# Changing an antibody Fv against a Thermocladium VapC9 protein

The target, a VapC9 PIN-like domain-containing protein from Thermocladium: MGKRYLIKIPLVLFDTSALLLSFREGINLLNRVSEIVDGTYVPVVTRAVLEELDKLARYGSPRMRHSVESIKSIINDNFAVADVGGDADESIMKFSANHKCVVVTCDMELKHKLERMGVEVIYFRKSSRRFESDF

The starting Fv: VH: QVQLQESGPGLVEPSGTLSLTCAVSGGSISSRYFWTWVRQTPGTGLEWIGEIASDGSPEYNPSLKSRVTISVDKSKNQFSLKLSSVIAADTAAYYCARIDKRRPYIDYWGQGTLVTVSS VL: DIQMTQSPSSLSASVGDRVSITCRASQNIYNNLNWYQQKPGKAPKLLINAEYQRASGVPSRVSGSGSGTDFTLTISSLQSEDFATYYCQQFYGGQLTFGQGTKVEIK

Predicted starting complex, target first:
């Protein structure tokens, strides 16, 4: 009888920039993240990220509104929502300080802040045109 | 065994530019780490100056940001500090250092080099 | 900007004493705090990380506690090698900030 294995299912937090870029580029982001973390994970957005998406739809082009509607449908079907205070970036920082997680973002400034706190970041590498992790 | 070694002039005139280089040996400048500068004075203790990732992206202490440039040269396995418009308060021991992104503390320090700002 | 206020700035103690050093952050930094020890003429070295794990070679008489804004380093029975300067260092968000240091001197 082999040893029992304890499976830890990671939380993966998505910011607005990653969701928008993946939709615009036709990237299956949920699948790509599964490849990077090597298995099942719980996709998460903060409420502030949802609110940021709503603002982009309200003040953006008709194309942006269609993008946000599609993204929100995917979120409703697949994501947990974390109710954490602050604006979108601040809410991601606060969640990451309180929960072990991976963050998916195209924002290099947010990436540096998260990495400084020891948080793994999955980001879009322009040279390879793919989401990657340096971890 | 990773080693960090500071080099550069130990004396800088007021209004001049402090310029230091950190040579990395026993390991390479890679994306796993932040490459960091810290200084120390007897009166103020340790002060983080800033850091740079291997892709050249820096982050600076806001109090020094207008005068600081940190850069990296992966081909020479070195990173550097320039502090412009120096004043007497910039007299300090300057350390280069490395932060492991996965364990965000300084895991290796250079020996430190004293830089004096005097006329 | 996050300021770290460390107290006391210095203390005098004898071998065998219990000493405590406190560090207060100007805002919630959760547990994002490290402790460093520095002896004269040497670079600082990690003492206790944010998970309260001692660095290699650090004896069990040295421990850290706290979260949020208030943090404490405790040396339960001071030894001759513990006379040094101690720094806390926060790493929440985009900046690294050190406390001003606590010098532990022999009485």
């Amino acid at each position: 009888m082999g040893k029992r294995y304890l499976i830890k299912i990671p939380l993966v937090l998505f910011d607005t920039s990653a969701l928008l870029l993946s939709f615009r580029e036709g990237i299956n982001l949920l699948n790509r993240v599964s490849e990077i973390v090597d298995g099942t994970y719980v996709p998460v957005v903060t409420r502030a990220v949802l609110e940021e998406l709503d603002k982009l739809a309200r003040y953006g082009s008709p194309r942006m509104r269609h993008s946000v509607e599609s993204i929100k449908s995917i979120i409703n079907d697949n994501f947990a929502v974390a109710d954490v205070g602050g604006d979108a970036d601040e809410s991601i920082m606060k969640f990451s300080a309180n929960h072990k997680c991976v963050v998916v973002t195209c924002d290099m400034e947010l990436k540096h802040k998260l990495e400084r706190m020891g948080v793994e970041v999955i980001y879009f590498r322009k040279s390879s045109r793919r989401f990657e992790s340096d971890f | 065994q990773v080693q960090l070694q500071e080099s550069g002039p130990g004396l800088v005139e007021p209004s001049g530019t402090l310029s230091l280089t950190c040579a990395v040996s026993g390991g390479s400048i890679s994306s796993r780490y932040f490459w960091t500068w810290v200084r120390q004075t007897p009166g103020t203790g340790l002060e983080w100056i800033g850091e740079i990732a291997s892709d050249g992206s820096p982050e600076y202490n806001p109090s020094l940001k207008s005068r600081v440039t940190i850069s990296v040269d992966k081909s020479k396995n070195q990173f550097s500090l320039k502090l412009s418009s120096v004043i007497a308060a910039d007299t300090a021991a300057y350390y280069c250092a490395r932060i492991d992104k996965r364990r965000p503390y300084i895991d290796y320090w250079g020996q430190g080099t004293l830089v004096t700002v005097s006329s | 900007d996050i300021q770290m206020t460390q107290s006391p700035s210095s203390l005098s103690a004898s071998v065998g004493d219990r000493v405590s050093i406190t560090c207060r952050a100007s805002q919630n930094i959760y547990n994002n705090l490290n402790w460093y020890q520095q002896k004269p003429g040497k670079a600082p070295k990690l003492l206790i990380n944010a998970e309260y794990q001692r660095a290699s070679g650090v004896p069990s008489r040295v421990s850290g506690s706290g979260s949020g804004t208030d943090f404490t380093l405790t040396i339960s029975s001071l030894q001759s090698e513990d006379f040094a300067t101690y720094y806390c260092q926060q790493f929440y968000g985009g900046q690294l900030t050190f406390g001003q240091g606590t010098k532990v001197e022999i009485k």

The site is mostly helical. In the starting model, target Glu115 and Arg116 form salt bridges with VH, while target Ala97 and Met117 meet aromatic side chains from VL. Target His112 and Phe135 also touch VH.

Every structure and outcome here comes from a prediction model, and no binding was measured. Each mutant is built on and compared with the incumbent, the best design so far. Numbering is sequential along each chain.

## VH Phe34His

VH Phe34His lowers predicted affinity sharply. Phe34, in CDR-H1, rests against target Glu115 and Arg116, whereas the mutant cannot be placed on the target with confidence. A smaller, polar ring may cover those side chains poorly. Phe34 stays.

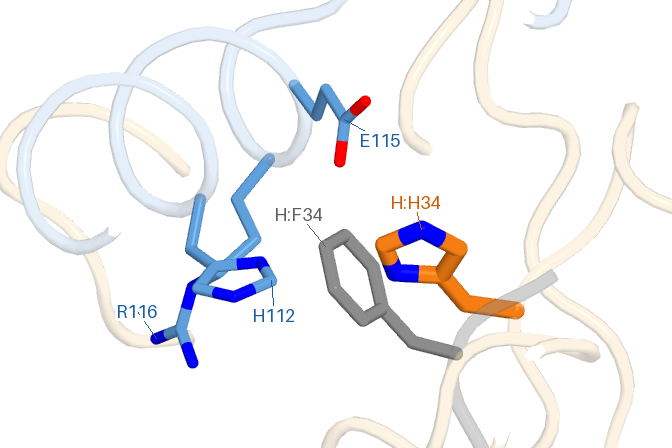
VH Phe34His near target His112, Glu115 and Arg116, with the old side chain gray, the new one orange and the target's residues blue. These views use one predicted model apiece and draw its polar contacts as dashes; the description keeps to bonds found in a majority of the models.

## VH Ser57Tyr

Relative to the incumbent, VH Ser57Tyr is predicted to bind better. Serine at this CDR-H2 position touches only target His112. Tyrosine also reaches target Glu109, and nearby VH Asp55 gains a hydrogen bond to His112. The broad ring probably covers surface that serine leaves open. This mutant becomes the incumbent.

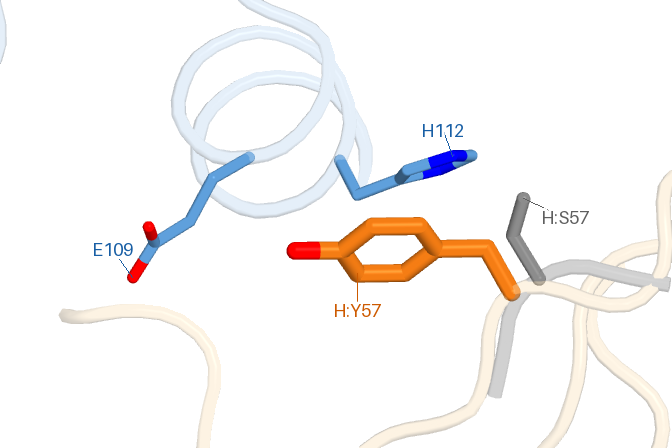
VH Ser57Tyr with target Glu109 and His112.

## VL Asn31Lys

For VL Asn31Lys, the computed effect on binding is neutral. Neither side chain makes lasting contact with the target from this CDR-L1 position, so the new charge apparently has no partner. Asn31 stays.

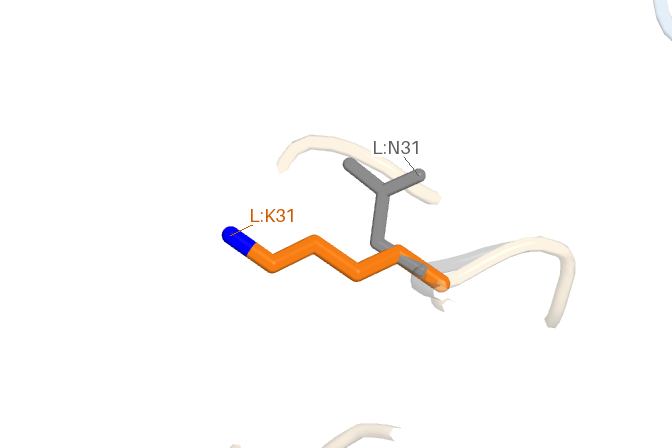
VL Asn31Lys, with no target residue close enough to draw.

## VH Arg102Phe and VL Tyr30Val

With VH Arg102Phe and VL Tyr30Val, predicted affinity falls steeply. In the incumbent, Arg102 of CDR-H3 lies against target Phe135, and Tyr30 of CDR-L1 covers target Ala97 and Asn98. The mutant yields no reliable model of the complex, and either change could be responsible. Both are dropped.

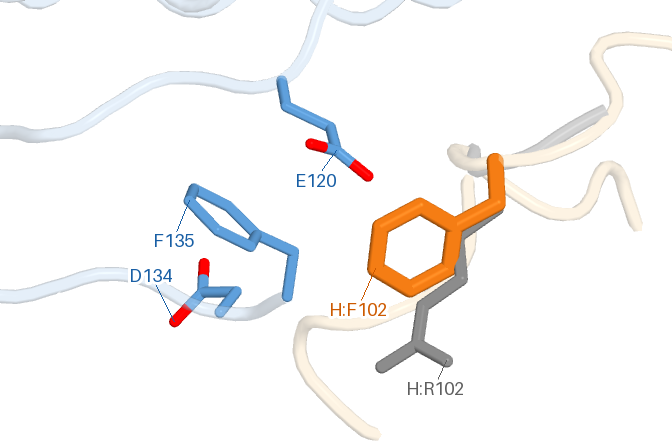
VH Arg102Phe with target Glu120, Asp134 and Phe135.

## VH Ser31Asn and VH Arg102Asn

The mutant carrying VH Ser31Asn and VH Arg102Asn is expected to bind worse than the incumbent. Ser31, in CDR-H1, sits against target Asp134, which Asn31 only grazes. Asn102 merely brushes target Gly118 and Phe135. Arginine's length and charge may suit this C-terminal patch, though its role is not isolated. Neither change is kept.

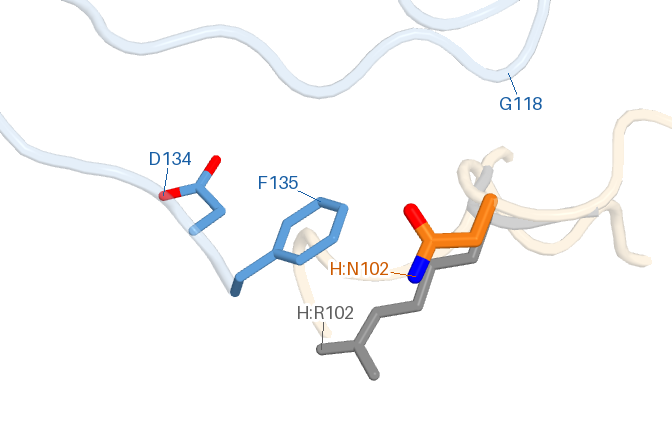
VH Arg102Asn with target Gly118, Asp134 and Phe135.

## VH Phe34Tyr and VL Tyr30Arg

Together, VH Phe34Tyr and VL Tyr30Arg are computed to be strongly unfavorable for binding. Arg30 keeps the contacts with target Ala97 and Asn98, adding hydrogen bonds to the former's backbone and to the latter. However, Tyr34 retains target Arg116 without Glu115, and VL Tyr92 loses target Met117. The new hydrogen bonds apparently cannot repay the lost packing. The incumbent stands.

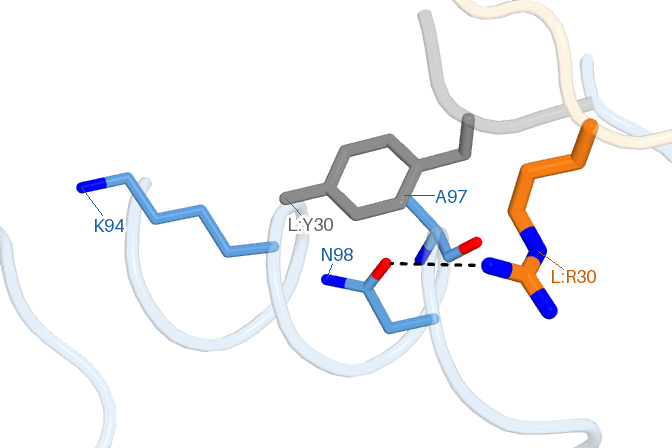
VL Tyr30Arg with target Lys94, Ala97 and Asn98.

## VH Tyr57Lys and VL Gly93Val

VH Tyr57Lys with VL Gly93Val greatly weakens modelled affinity. Lys57 holds neither target Glu109 nor His112, while Val93, in CDR-L3, stays as peripheral as the glycine. VH Phe34 and Glu51 pick up His112, but VH Asp55 loses it, and VH Ser31 and Glu59 part from target Asp134 and Arg116, respectively. A flexible lysine seems a poor substitute for the ring, though valine may share the blame. Both are discarded.

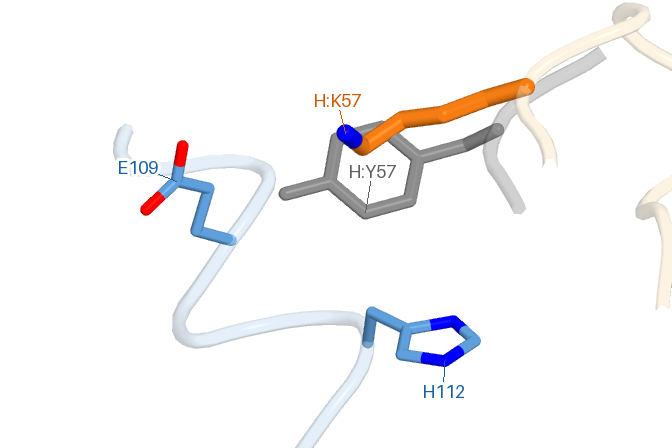
VH Tyr57Lys with target Glu109 and His112.

## VH Tyr57His and VL Tyr92Glu

Against the incumbent, VH Tyr57His with VL Tyr92Glu is predicted to bind far worse. His57 stays engaged, touching target His112 and hydrogen bonding to Glu109 and, through a backbone atom, Arg116. In CDR-L3, Glu92 gives up tyrosine's hold on target Ala97 and Met117. A charge facing that nonpolar patch is the likelier cause. Both tyrosines stay.

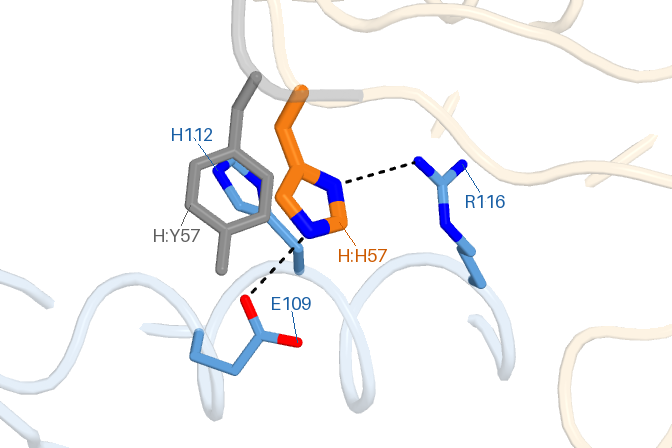
VH Tyr57His with target Glu109, His112 and Arg116.

## VH Tyr57Arg and VL Gly94Pro

The expected effect of VH Tyr57Arg plus VL Gly94Pro on binding is unfavorable. Arg57 leaves target Glu109 and His112 for Met108, while Pro94, in CDR-L3, settles against target Lys113. VH Phe34, Glu51 and Glu59 gain His112, but Asp55 loses its hydrogen bond and Glu59 leaves target Arg116. As with lysine, a long, positive side chain does not reproduce tyrosine's fit. The pair is dropped.

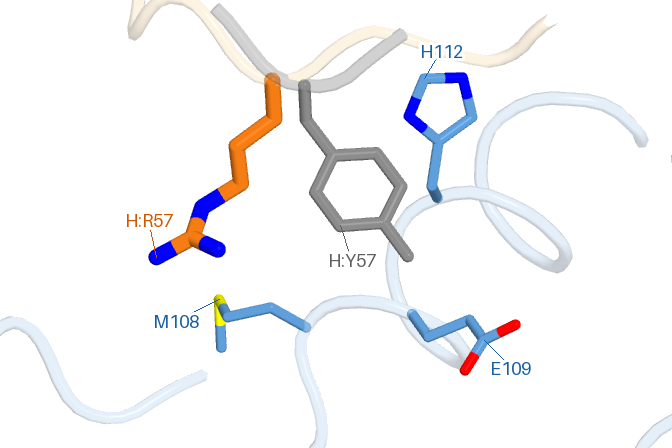
VH Tyr57Arg with target Met108, Glu109 and His112.

## VH Glu59Met, VL Glu51Ala and VL Leu96Ile

With VH Glu59Met, VL Glu51Ala and VL Leu96Ile, predicted affinity improves. In CDR-H2, Met59 lies against target His112, whereas the glutamate touched Arg116. Ile96, in CDR-L3, meets Arg116, a contact that leucine made at the start but lacks in the incumbent. VL position 51 stays clear of the target. Better nonpolar packing is a plausible reason, but no single change can be credited. All three enter the incumbent.

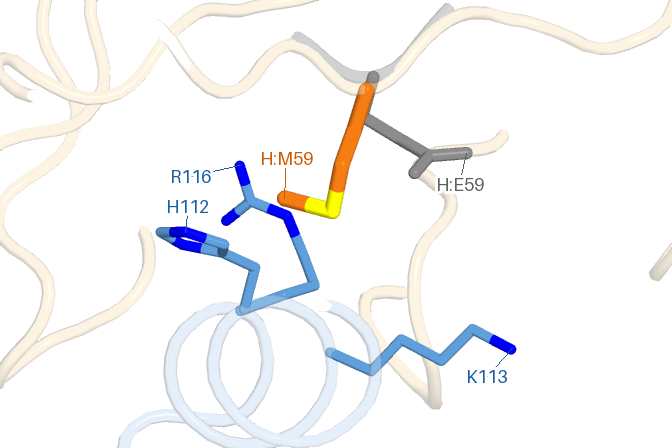
VH Glu59Met with target His112, Lys113 and Arg116.

## VL Asn31Phe, Tyr92Asp and Gln95Asp

The mutant combining VL Asn31Phe, Tyr92Asp and Gln95Asp is modelled as binding much worse than the incumbent. Asp92 loses target Ala97 and hardly reaches Met117. Phe31 finds no stable partner, and Asp95, like the glutamine, only skims target Arg116. Losing the ring at 92 is again the main suspect. None is kept.

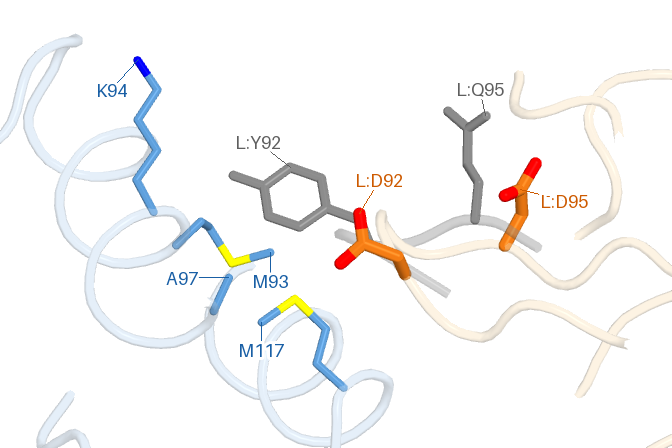
VL Tyr92Asp and Gln95Asp with target Met93, Lys94, Ala97 and Met117.

## VL Tyr92Ser and Gln95Pro

VL Tyr92Ser with Gln95Pro has a strongly unfavorable predicted effect on binding. Ser92 gives up target Ala97 and only grazes Met117, while Pro95 loses a faint contact with target Arg116. Serine is uncharged, so missing aromatic bulk fits all the results at 92 better than charge alone does, although proline could also distort the loop. The incumbent stands.

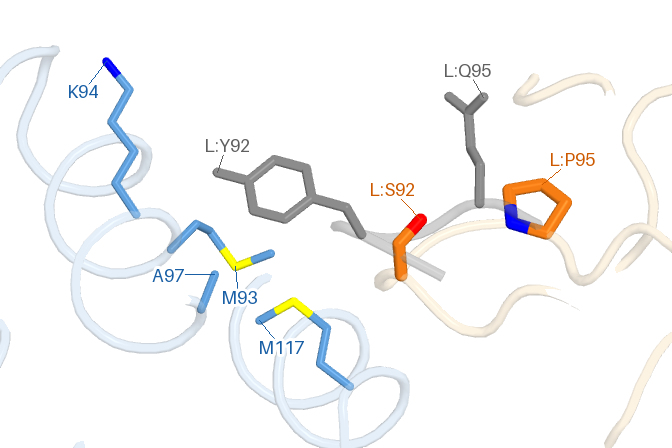
VL Tyr92Ser and Gln95Pro with target Met93, Lys94, Ala97 and Met117.

## VH Asp55Gly, VL Asn31Ser and VL Gly94Ser

Under VH Asp55Gly, VL Asn31Ser and VL Gly94Ser, computed affinity declines. Gly55 sheds light contacts with target Met108 and His112, and Ser31 one with Ala97. Ser94 gains firmer contact with target Lys113, and VH Glu51 hydrogen bonds to His112. These small exchanges do not clearly explain the result. All three are dropped.

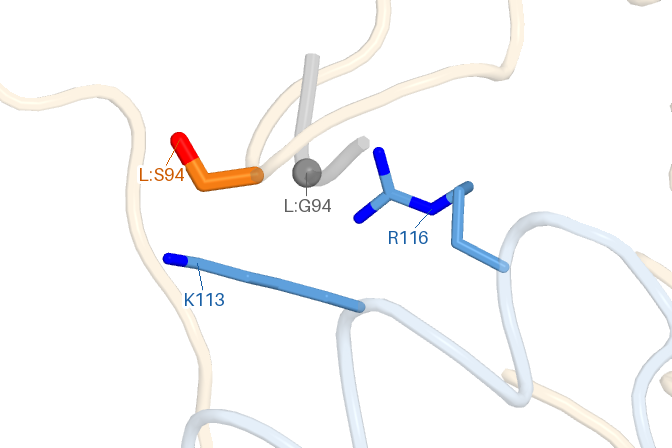
VL Gly94Ser with target Lys113 and Arg116.

## VL Asn32Leu and Phe91Tyr

Compared with the incumbent, VL Asn32Leu with Phe91Tyr is expected to bind better. In CDR-L1, Asn32 only brushes target Ala97 and Met117, whereas Leu32 sits firmly against Met117. Tyr91, in CDR-L3, preserves phenylalanine's contact with that methionine. A more hydrophobic enclosure probably helps, though the two contributions cannot be separated. Both join the incumbent.

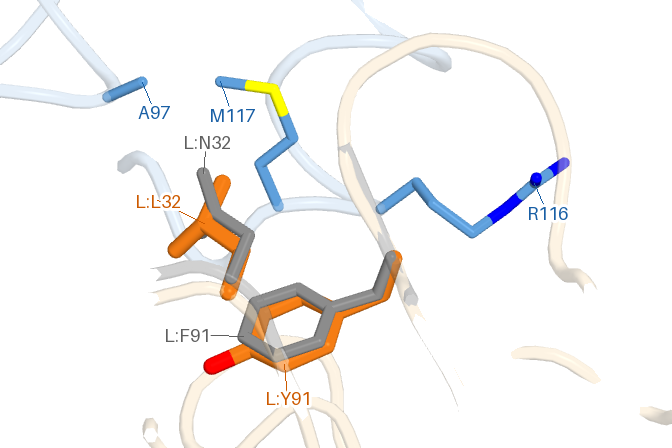
VL Phe91Tyr and Asn32Leu with target Ala97, Arg116 and Met117.

## VH Ser31Gly

VH Ser31Gly is predicted to be neutral for binding. Glycine gives up serine's contact with target Asp134, suggesting that this contact contributes little. Ser31 stays.

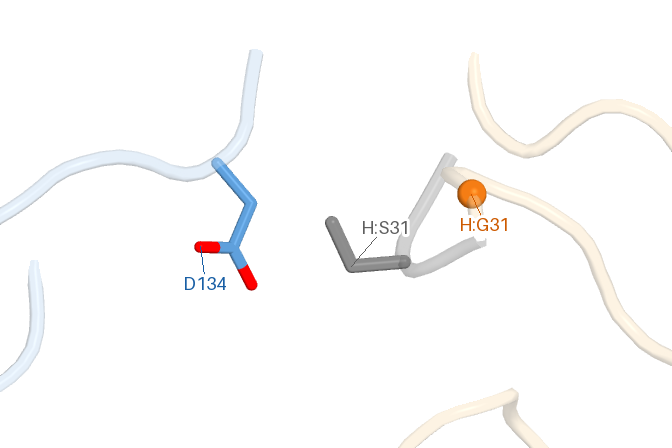
VH Ser31Gly with target Asp134.

## The best design

The last incumbent carries VH Ser57Tyr and Glu59Met, with VL Asn32Leu, Glu51Ala, Phe91Tyr and Leu96Ile. It is predicted to bind far better than the starting Fv, and its interface is modelled with confidence.

Its sequence: VH: QVQLQESGPGLVEPSGTLSLTCAVSGGSISSRYFWTWVRQTPGTGLEWIGEIASDGYPMYNPSLKSRVTISVDKSKNQFSLKLSSVIAADTAAYYCARIDKRRPYIDYWGQGTLVTVSS VL: DIQMTQSPSSLSASVGDRVSITCRASQNIYNLLNWYQQKPGKAPKLLINAAYQRASGVPSRVSGSGSGTDFTLTISSLQSEDFATYYCQQYYGGQITFGQGTKVEIK

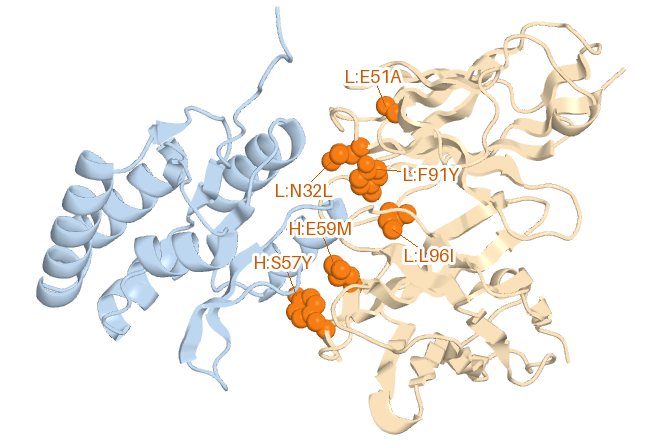
The whole final complex, with the target pale blue, the binder pale orange and side chains that differ from the start as orange spheres.

## What this target wants

The predictions favor nonpolar and aromatic side chains around target Met117: VL Leu32, Tyr91 and Tyr92, alongside VH Pro104. VL Tyr92 and Tyr30 extend this cover across target Ala97. Around target His112, they favor a broad ring at VH 57, with VH Met59 and a hydrogen bond from VH Asp55.

Target Glu115 and Arg116 appear to suit both packing and opposite charges. VH Phe34 lies across them and VL Ile96 meets Arg116, while VH Lys101 and Glu51 supply salt bridges that no change tests directly. VH Arg102 lies against target Phe135 and hydrogen bonds to its backbone.

The models disfavor histidine at VH 34. From combined changes, and so less certainly, they also discourage small or acidic residues at VL 92, long positive ones at VH 57, and replacing VH Arg102 or VL Tyr30. Position 31 of either chain appears to offer little, and extra hydrogen bonds do not seem to make up for lost aromatic packing.